Substitutions in a minibinder for the HscB C-terminal domain

A glutamate stands out on the helical surface considered here, an acidic side chain set among leucines and a methionine, with arginines nearby. It belongs to the target, a Chitinophaga protein containing the C-terminal oligomerisation domain of the co-chaperone HscB.

Target sequence: MEYLDQLKGILEPGENFPLPELFKMEMLALTERLLELEMAASAEERAQFEKQVHELMGRQFLEVSEDIQAYARGKASLGQVTLLKEYYVKQKYCLRIMERLSTFASRDQVS

Starting binder, 75 residues: SPPETLAKAQISKLKKILRFVERKLEEAEEELKEMGGGDGEEVEILIEEIKKLKRMIDFIKDILEMLRFMFPDED

This is the structural model for those sequences.
């Protein structure tokens, strides 16, 4: 996503940024659902899940949209940088989920 | 901690599913071998099944990597 490109390099090489427990719980639920969809889901079920993940990513973006702008101008506070690191890791995880879903769609259409 | 406990259970479940799918792939590949590289509808169906099983194995392995990244101390 274009907004993630603005945060390129925000993490130090090899930096592990811990995620909130609530996010981890939500990601576990999405991961389980993703596995169910891979094994036996219709195109409609996959589209509904894709929409769900997109909406989650959109809500995460809206929480930090002003902080991204401040960072891009080189004016982000230390607290804003911390929020943006969290956002970056969350979005990268959600994008990996979306990547797996797009693999489903390509397979179905090729056949 | 609750998320770590749930992650351990999910990782264990995924490993069981992975072993199951890997066994199915091995069976399908041996069946293909026994057909001696023949040609026909049965061979094409089996080749497509093998492709689907390989994609599922890759998918499960990627999910396990994602979980191990988020929960590095869990098996």
């Amino acid at each position: 996503m274009e907004y993630l490109d603005q945060l390129k390099g925000i993490l130090e090489p090899g930096e592990n940024f811990p995620l909130p427990e609530l996010f981890k719980m939500e990601m576990l639920a999405l991961t389980e659902r993703l596995l169910e969809l891979e094994m036996a889901a219709s195109a409609e079920e996959r589209a509904q899940f894709e929409k769900q993940v997109h909406e989650l990513m959109g809500r995460q973006f809206l929480e930090v949209s002003e902080d991204i702008q401040a960072y891009a101008r080189g004016k982000a506070s230390l607290g804003q940088v911390t929020l943006l690191k969290e956002y970056y890791v969350k979005q990268k995880y959600c994008l990996r989920i979306m990547e797996r879903l797009s693999t489903f769609a390509s397979r179905d259409q090729v056949s | 901690s609750p998320p770590e406990t749930l992650a351990k259970a999910q990782i264990s479940k995924l490993k069981k599913i992975l072993r199951f799918v890997e066994r199915k792939l091995e069976e399908a590949e041996e069946e293909l071998k026994e057909m001696g590289g023949g040609d026909g509808e049965e061979v094409e169906i089996l080749i497509e099944e093998i492709k689907k099983l390989k994609r599922m194995i890759d998918f499960i392995k990627d999910i396990l990597e994602m979980l191990r990244f988020m929960f590095p101390d869990e098996d």

That glutamate is the target's E38. All structures and effects on binding below come from prediction, and none has been tested in a laboratory. Substitutions are always in the binder, and each candidate is compared with the parent sequence, the best design up to that point. The starting binder has no reliably modelled position on the target.

Problem 1. L14W+F71A enlarges a leucine in the binder's first helix and trims a phenylalanine in its closing loop. Neither has known target contacts. Is this candidate predicted to be a stronger or weaker binder than the parent sequence? Solution. Weaker, so the parent sequence stays. The candidate also lacks a dependable placement, which leaves no contacts to explain the loss, and the effects of the two substitutions cannot be separated.

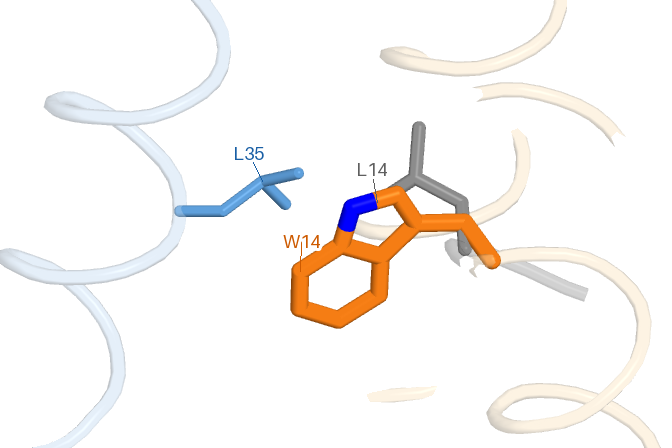
L14W near target L35, with the old side chain gray, the new one orange and target residues blue. The close-ups each come from a single predicted structure, whose polar contacts are dashed; only those that persist from model to model count as bonds in the text.

Problem 2. D62E lengthens an acidic side chain in the second helix, whose partners are so far undefined. We would like to know whether the prediction makes this a downgrade. Solution. No, it is essentially a lateral move and is not kept. The charge is unchanged, and the extra reach does not settle the binder on the target.

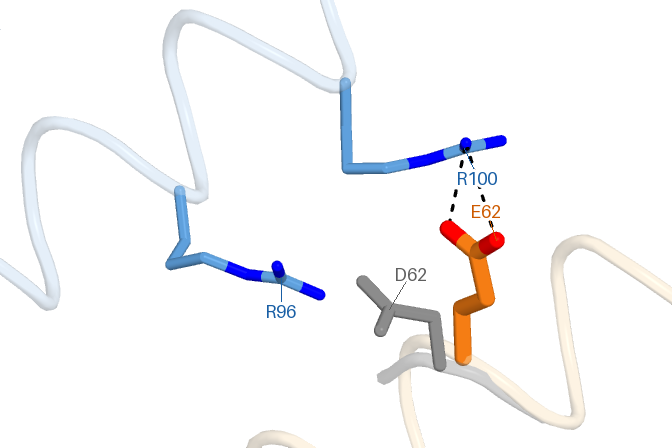
D62E with target R96 and R100.

Problem 3. K52R+E65D makes two charge-preserving swaps in the second helix, at residues with no established contacts. Will they let the binder engage the target more strongly in the model? Solution. No, about as strongly, and the parent sequence stands. Binder R52 finds no lasting partner, while D65 only grazes target R96. Such marginal contact probably contributes little.

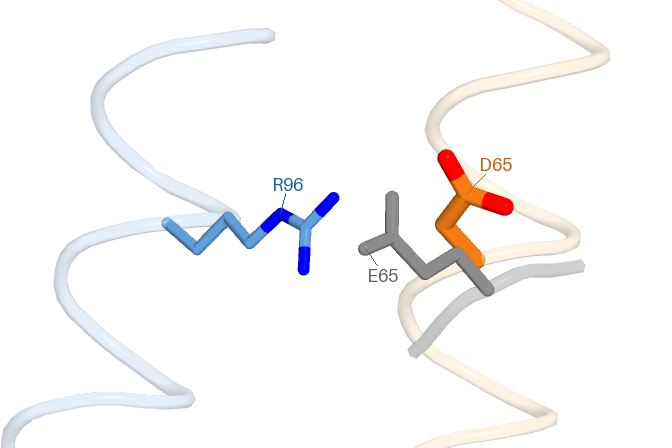
E65D with target R96.

Problem 4. M56E puts an acid in place of a flexible, nonpolar methionine in the second helix, again without known contacts. Is the candidate a weaker or stronger partner for the target, as computed? Solution. Apparently neither, and it is set aside. Its placement remains uncertain, so the tie says little about what position 56 would prefer in a settled interface.

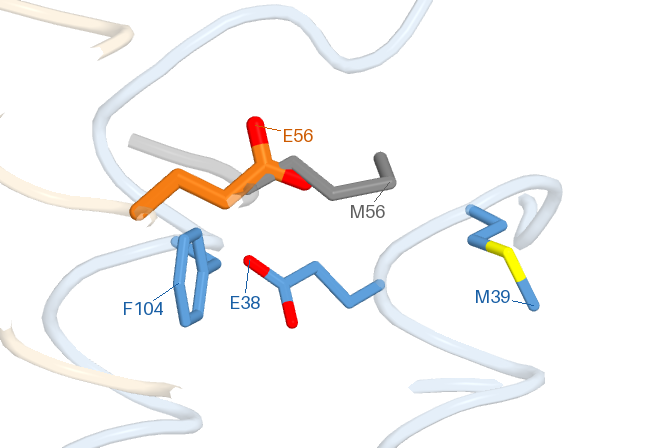
M56E with target E38, M39 and F104.

Problem 5. I60S replaces a branched hydrophobic residue of the second helix with a small polar one. What the isoleucine touches is unresolved. Is the candidate predicted to be a stronger binder? Solution. No, it is expected to bind about as well, and I60 stays. Neither version docks convincingly, so the loss of hydrophobic surface may simply have no interface to harm.

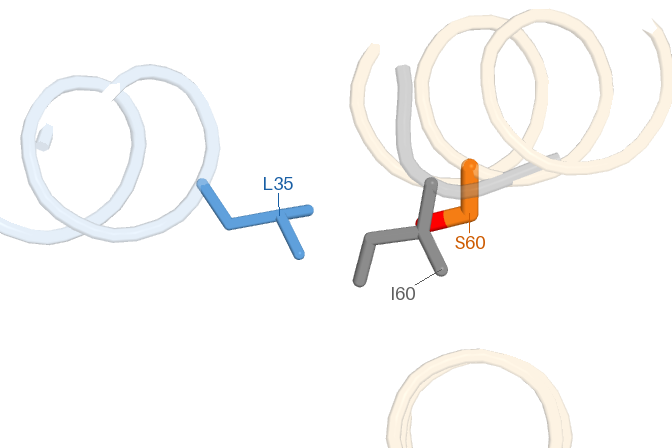
I60S with target L35.

Problem 6. F59P exchanges an aromatic ring in the middle of the second helix, with no assignable contacts, for proline. Would this be a step backward in predicted binding? Solution. No, more like standing still, and it is not adopted. The binder remains unplaced. Proline removes bulk, but it offers no hydrogen bond donor and tends to bend a helix.

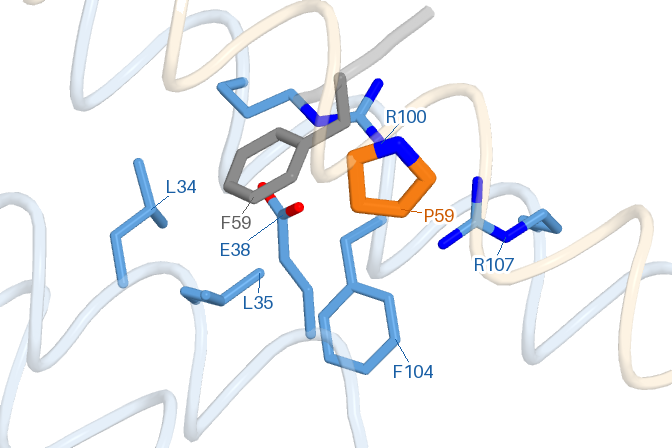
F59P with target L34, L35, E38, R100, F104 and R107.

Problem 7. F59T gives the same position a small, branched side chain with a hydroxyl group. The phenylalanine still has no defined partners. Is this candidate computed to be a stronger or weaker binder? Solution. Much stronger, and it becomes the parent sequence. The binder now has a credible placement, in which T59 hydrogen bonds to target E38 and packs against both E38 and R100. Threonine probably fits a space too tight for phenylalanine while supplying the polar partner that both phenylalanine and proline lack.

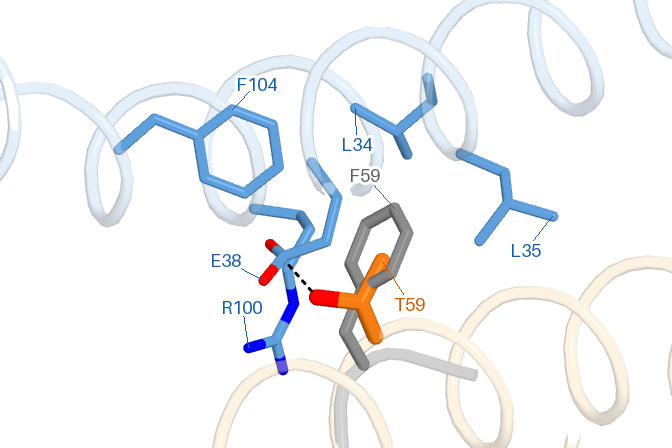
F59T with target L34, L35, E38, R100 and F104.

Problem 8. L6I+L14P alters two leucines in the first helix. Binder L6 rests on target M25, and L14 just brushes target L35. Should the candidate be considered a predicted downgrade? Solution. Yes, a large one, and both leucines stay. The binder loses its defined placement. Proline may disrupt the helix, and isoleucine may fit M25 less well, but neither is tested alone. Both candidates that replace L14 fare worse, which hints at a structural role without establishing one.

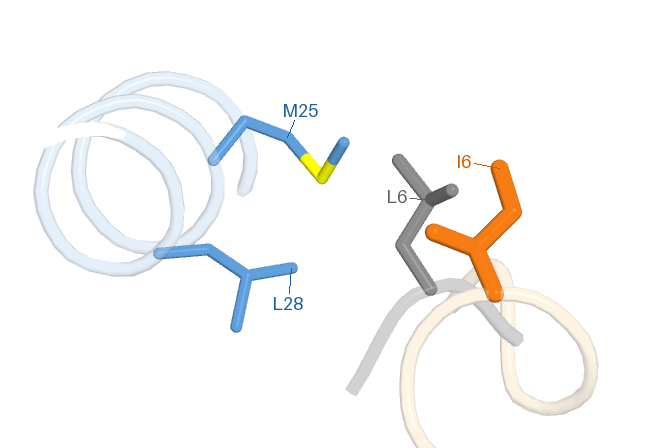
L6I with target M25 and L28.

Problem 9. K52R now comes alone, at a second-helix lysine that makes only glancing contact with target E38. Will it let the binder engage the target more strongly, according to the prediction? Solution. No, about as strongly, so K52 remains. Arginine meets E38 just as faintly. The position seems too peripheral for the choice of positive side chain to matter.

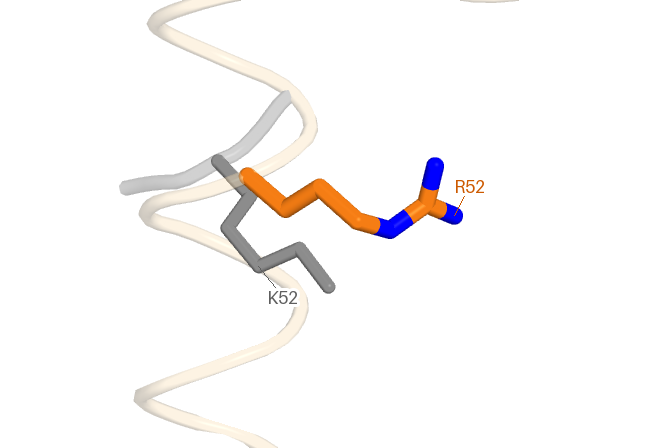
K52R, with no target residue close enough to be drawn.

Problem 10. R55S+M66I changes two residues of the second helix. Binder R55 lies against target R107, positive charge beside positive charge, and M66 packs on target Y93, R96 and I97. Is the candidate a weaker or stronger partner in the model? Solution. Stronger, it appears, and both substitutions carry forward. S55 hydrogen bonds to target E38 and R107. I66 keeps Y93 and R96 but gives up I97, and binder Q10 loses a hydrogen bond to the backbone of target L28. Trading repulsion for hydrogen bonds is a plausible source of the gain, although the credit cannot be divided between the substitutions.

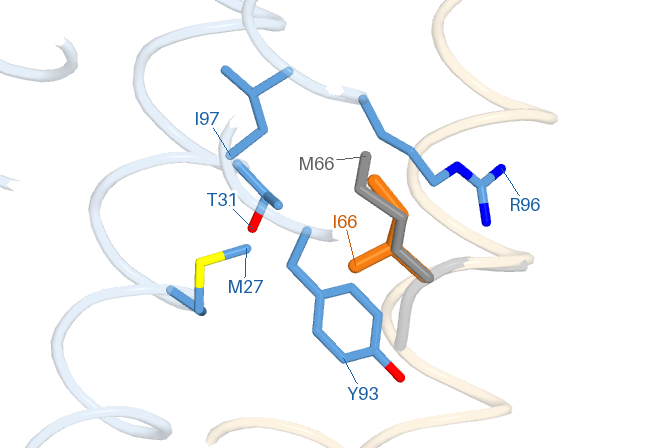
M66I with target M27, T31, Y93, R96 and I97.

Problem 11. T59E places a longer, negatively charged side chain where threonine hydrogen bonds to target E38 and packs against E38 and R100. Is the candidate predicted to be a stronger binder? Solution. No, a far weaker one, and T59 is retained. The binder can no longer be placed with confidence. Glutamate could in principle pair with R100, but it probably repels E38 and crowds the site. Of the four residues tried here, only threonine combines small size with a hydroxyl.

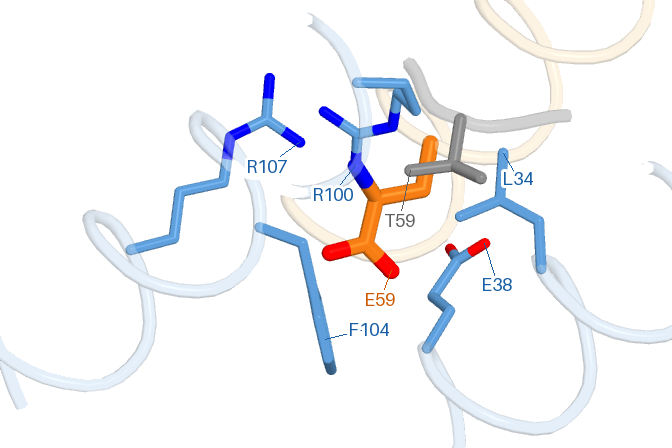
T59E with target L34, E38, R100, F104 and R107.

Problem 12. F71I swaps the ring in the binder's closing loop, which lies on target K24 and L28, for a branched aliphatic group. Would the model count this as a step backward? Solution. Yes, predicted binding worsens, and F71 stays. I71 makes no consistent contact with the target. Hydrophobicity alone seems insufficient here, perhaps because isoleucine lacks the reach and flat face of the ring.

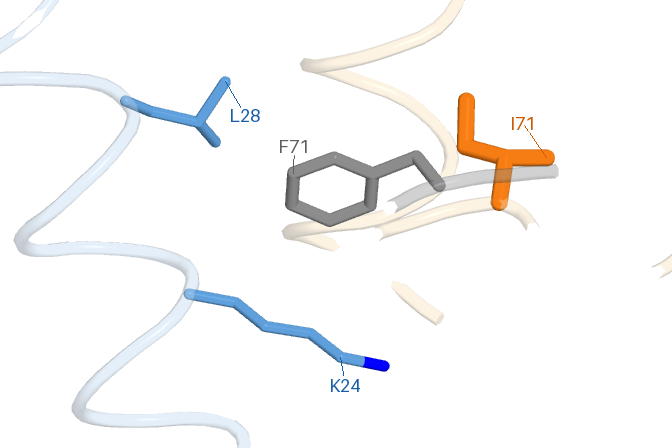
F71I with target K24 and L28.

Problem 13. P3F+I66Q changes both helices. Binder P3 sits against target E21 and M25, while I66 packs on target Y93 and R96. Is the candidate expected to be a stronger or weaker binder than the parent sequence? Solution. Much weaker, and it is discarded. No reliable placement survives. Polar glutamine may suit a spot that accepts methionine and isoleucine poorly, or phenylalanine may crowd the start of the first helix. Either or both could be responsible.

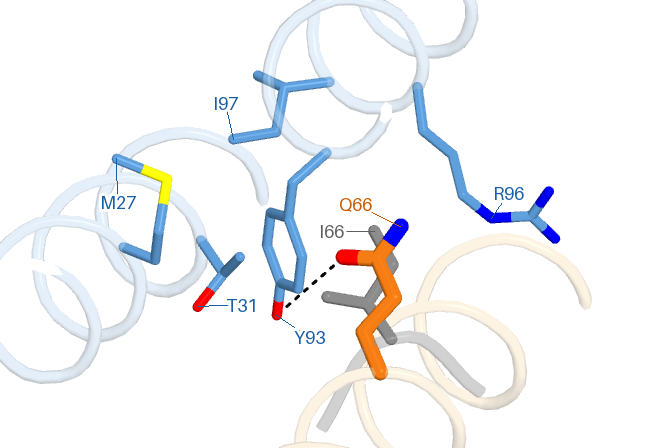
I66Q with target M27, T31, Y93, R96 and I97.

Problem 14. F69E introduces an acid near the end of the second helix, where phenylalanine packs on target Y93. We would like to know whether this is a downgrade in computed binding. Solution. No, an upgrade, and it becomes the parent sequence. E69 forms a salt bridge with target R96, and binder M70 gains packing on target F23. Meanwhile binder D62 loses its salt bridge to R96, and E65 no longer rests on that arginine. R96 thus changes partners, and the new pairing, together with the added packing, seems to outweigh what is lost.

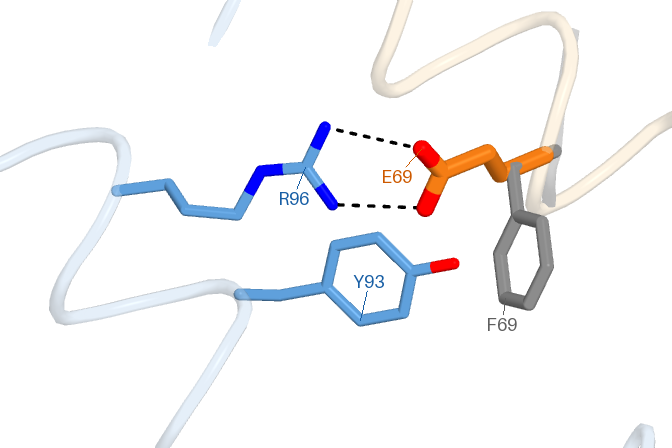
F69E with target Y93 and R96.

Problem 15. F71Y adds a hydroxyl to the loop ring that covers target K24 and L28. Will it let the modelled binder engage the target more strongly? Solution. No, less strongly, so phenylalanine is kept. Y71 still packs on K24 and L28, but other contacts disappear: the salt bridge from binder E4 to target K24, and the packing of binder L6 on target M25 and binder M70 on target F23. Accommodating the hydroxyl may shift this end of the binder. Together with the isoleucine result, this suggests a close fit for a plain aromatic ring.

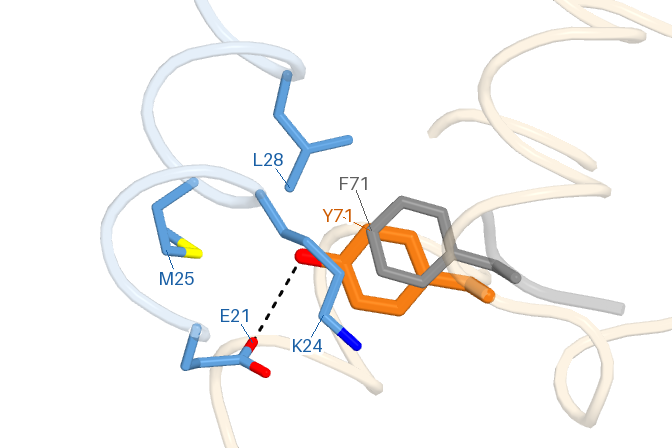
F71Y with target E21, K24, M25 and L28.

Problem 16. E42K reverses a charge early in the second helix, where the glutamate has no persistent target contact. Is the candidate predicted to be a weaker or stronger partner? Solution. Apparently neither, and the parent sequence is unchanged. Lysine finds no regular partner either, so this position probably lies outside the interface.

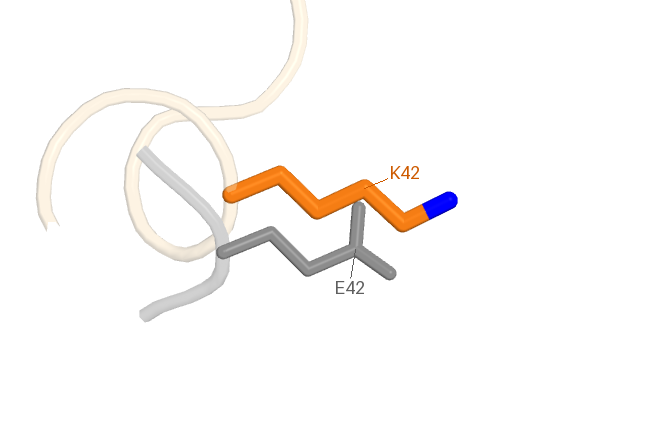
E42K, with no target residue near enough to be shown.

The best design overall is the candidate from Problem 14, carrying R55S+F59T+M66I+F69E. It has a confidently modelled interface and is predicted to bind far better than the starting binder.

Final sequence: SPPETLAKAQISKLKKILRFVERKLEEAEEELKEMGGGDGEEVEILIEEIKKLKSMIDTIKDILEILREMFPDED

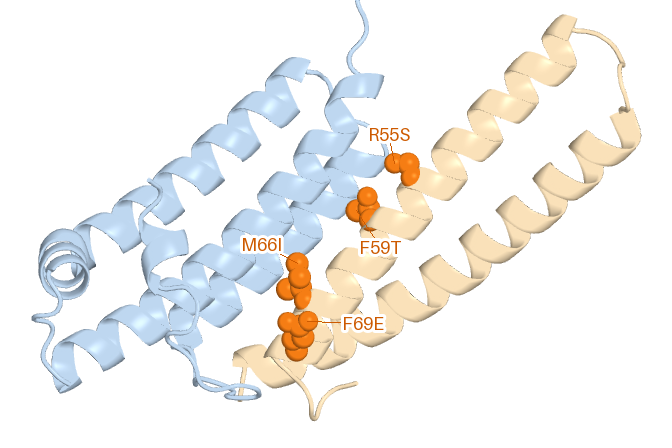
The whole final complex, with the target pale blue, the binder pale orange and the side chains that differ from the start as orange spheres.

The predictions favor small hydroxyl-bearing side chains facing target E38. The clearest case is threonine at binder position 59, which hydrogen bonds to E38 and packs among target L34, E38 and R100. Serine at 55 links E38 and R107, though it was tested only together with M66I.

Nonpolar residues cover much of the remaining site. Binder M56 lies on target E38 and M39, I60 on L35, I63 on T31, L34 and L35, I66 on Y93 and R96, and M70 on F23, K24, M27 and Y93. In the loop, F71 covers target K24 and L28. From the first helix, P3 and L6 meet target M25, and Q10 hydrogen bonds to target T31. Acids pair with the surrounding positive charges: binder E69 with target R96, D62 with R100, and E4 with K24, although E4 also sits near the like-charged target E21.

The predictions disfavor phenylalanine, proline or glutamate at binder position 59, and isoleucine or tyrosine at 71. Less certainly, they argue against a positive charge beside target R107, a polar residue at binder position 66, and replacing binder P3, L6 or L14. The substitutions tried at binder positions 42 and 52 offer no predicted gain.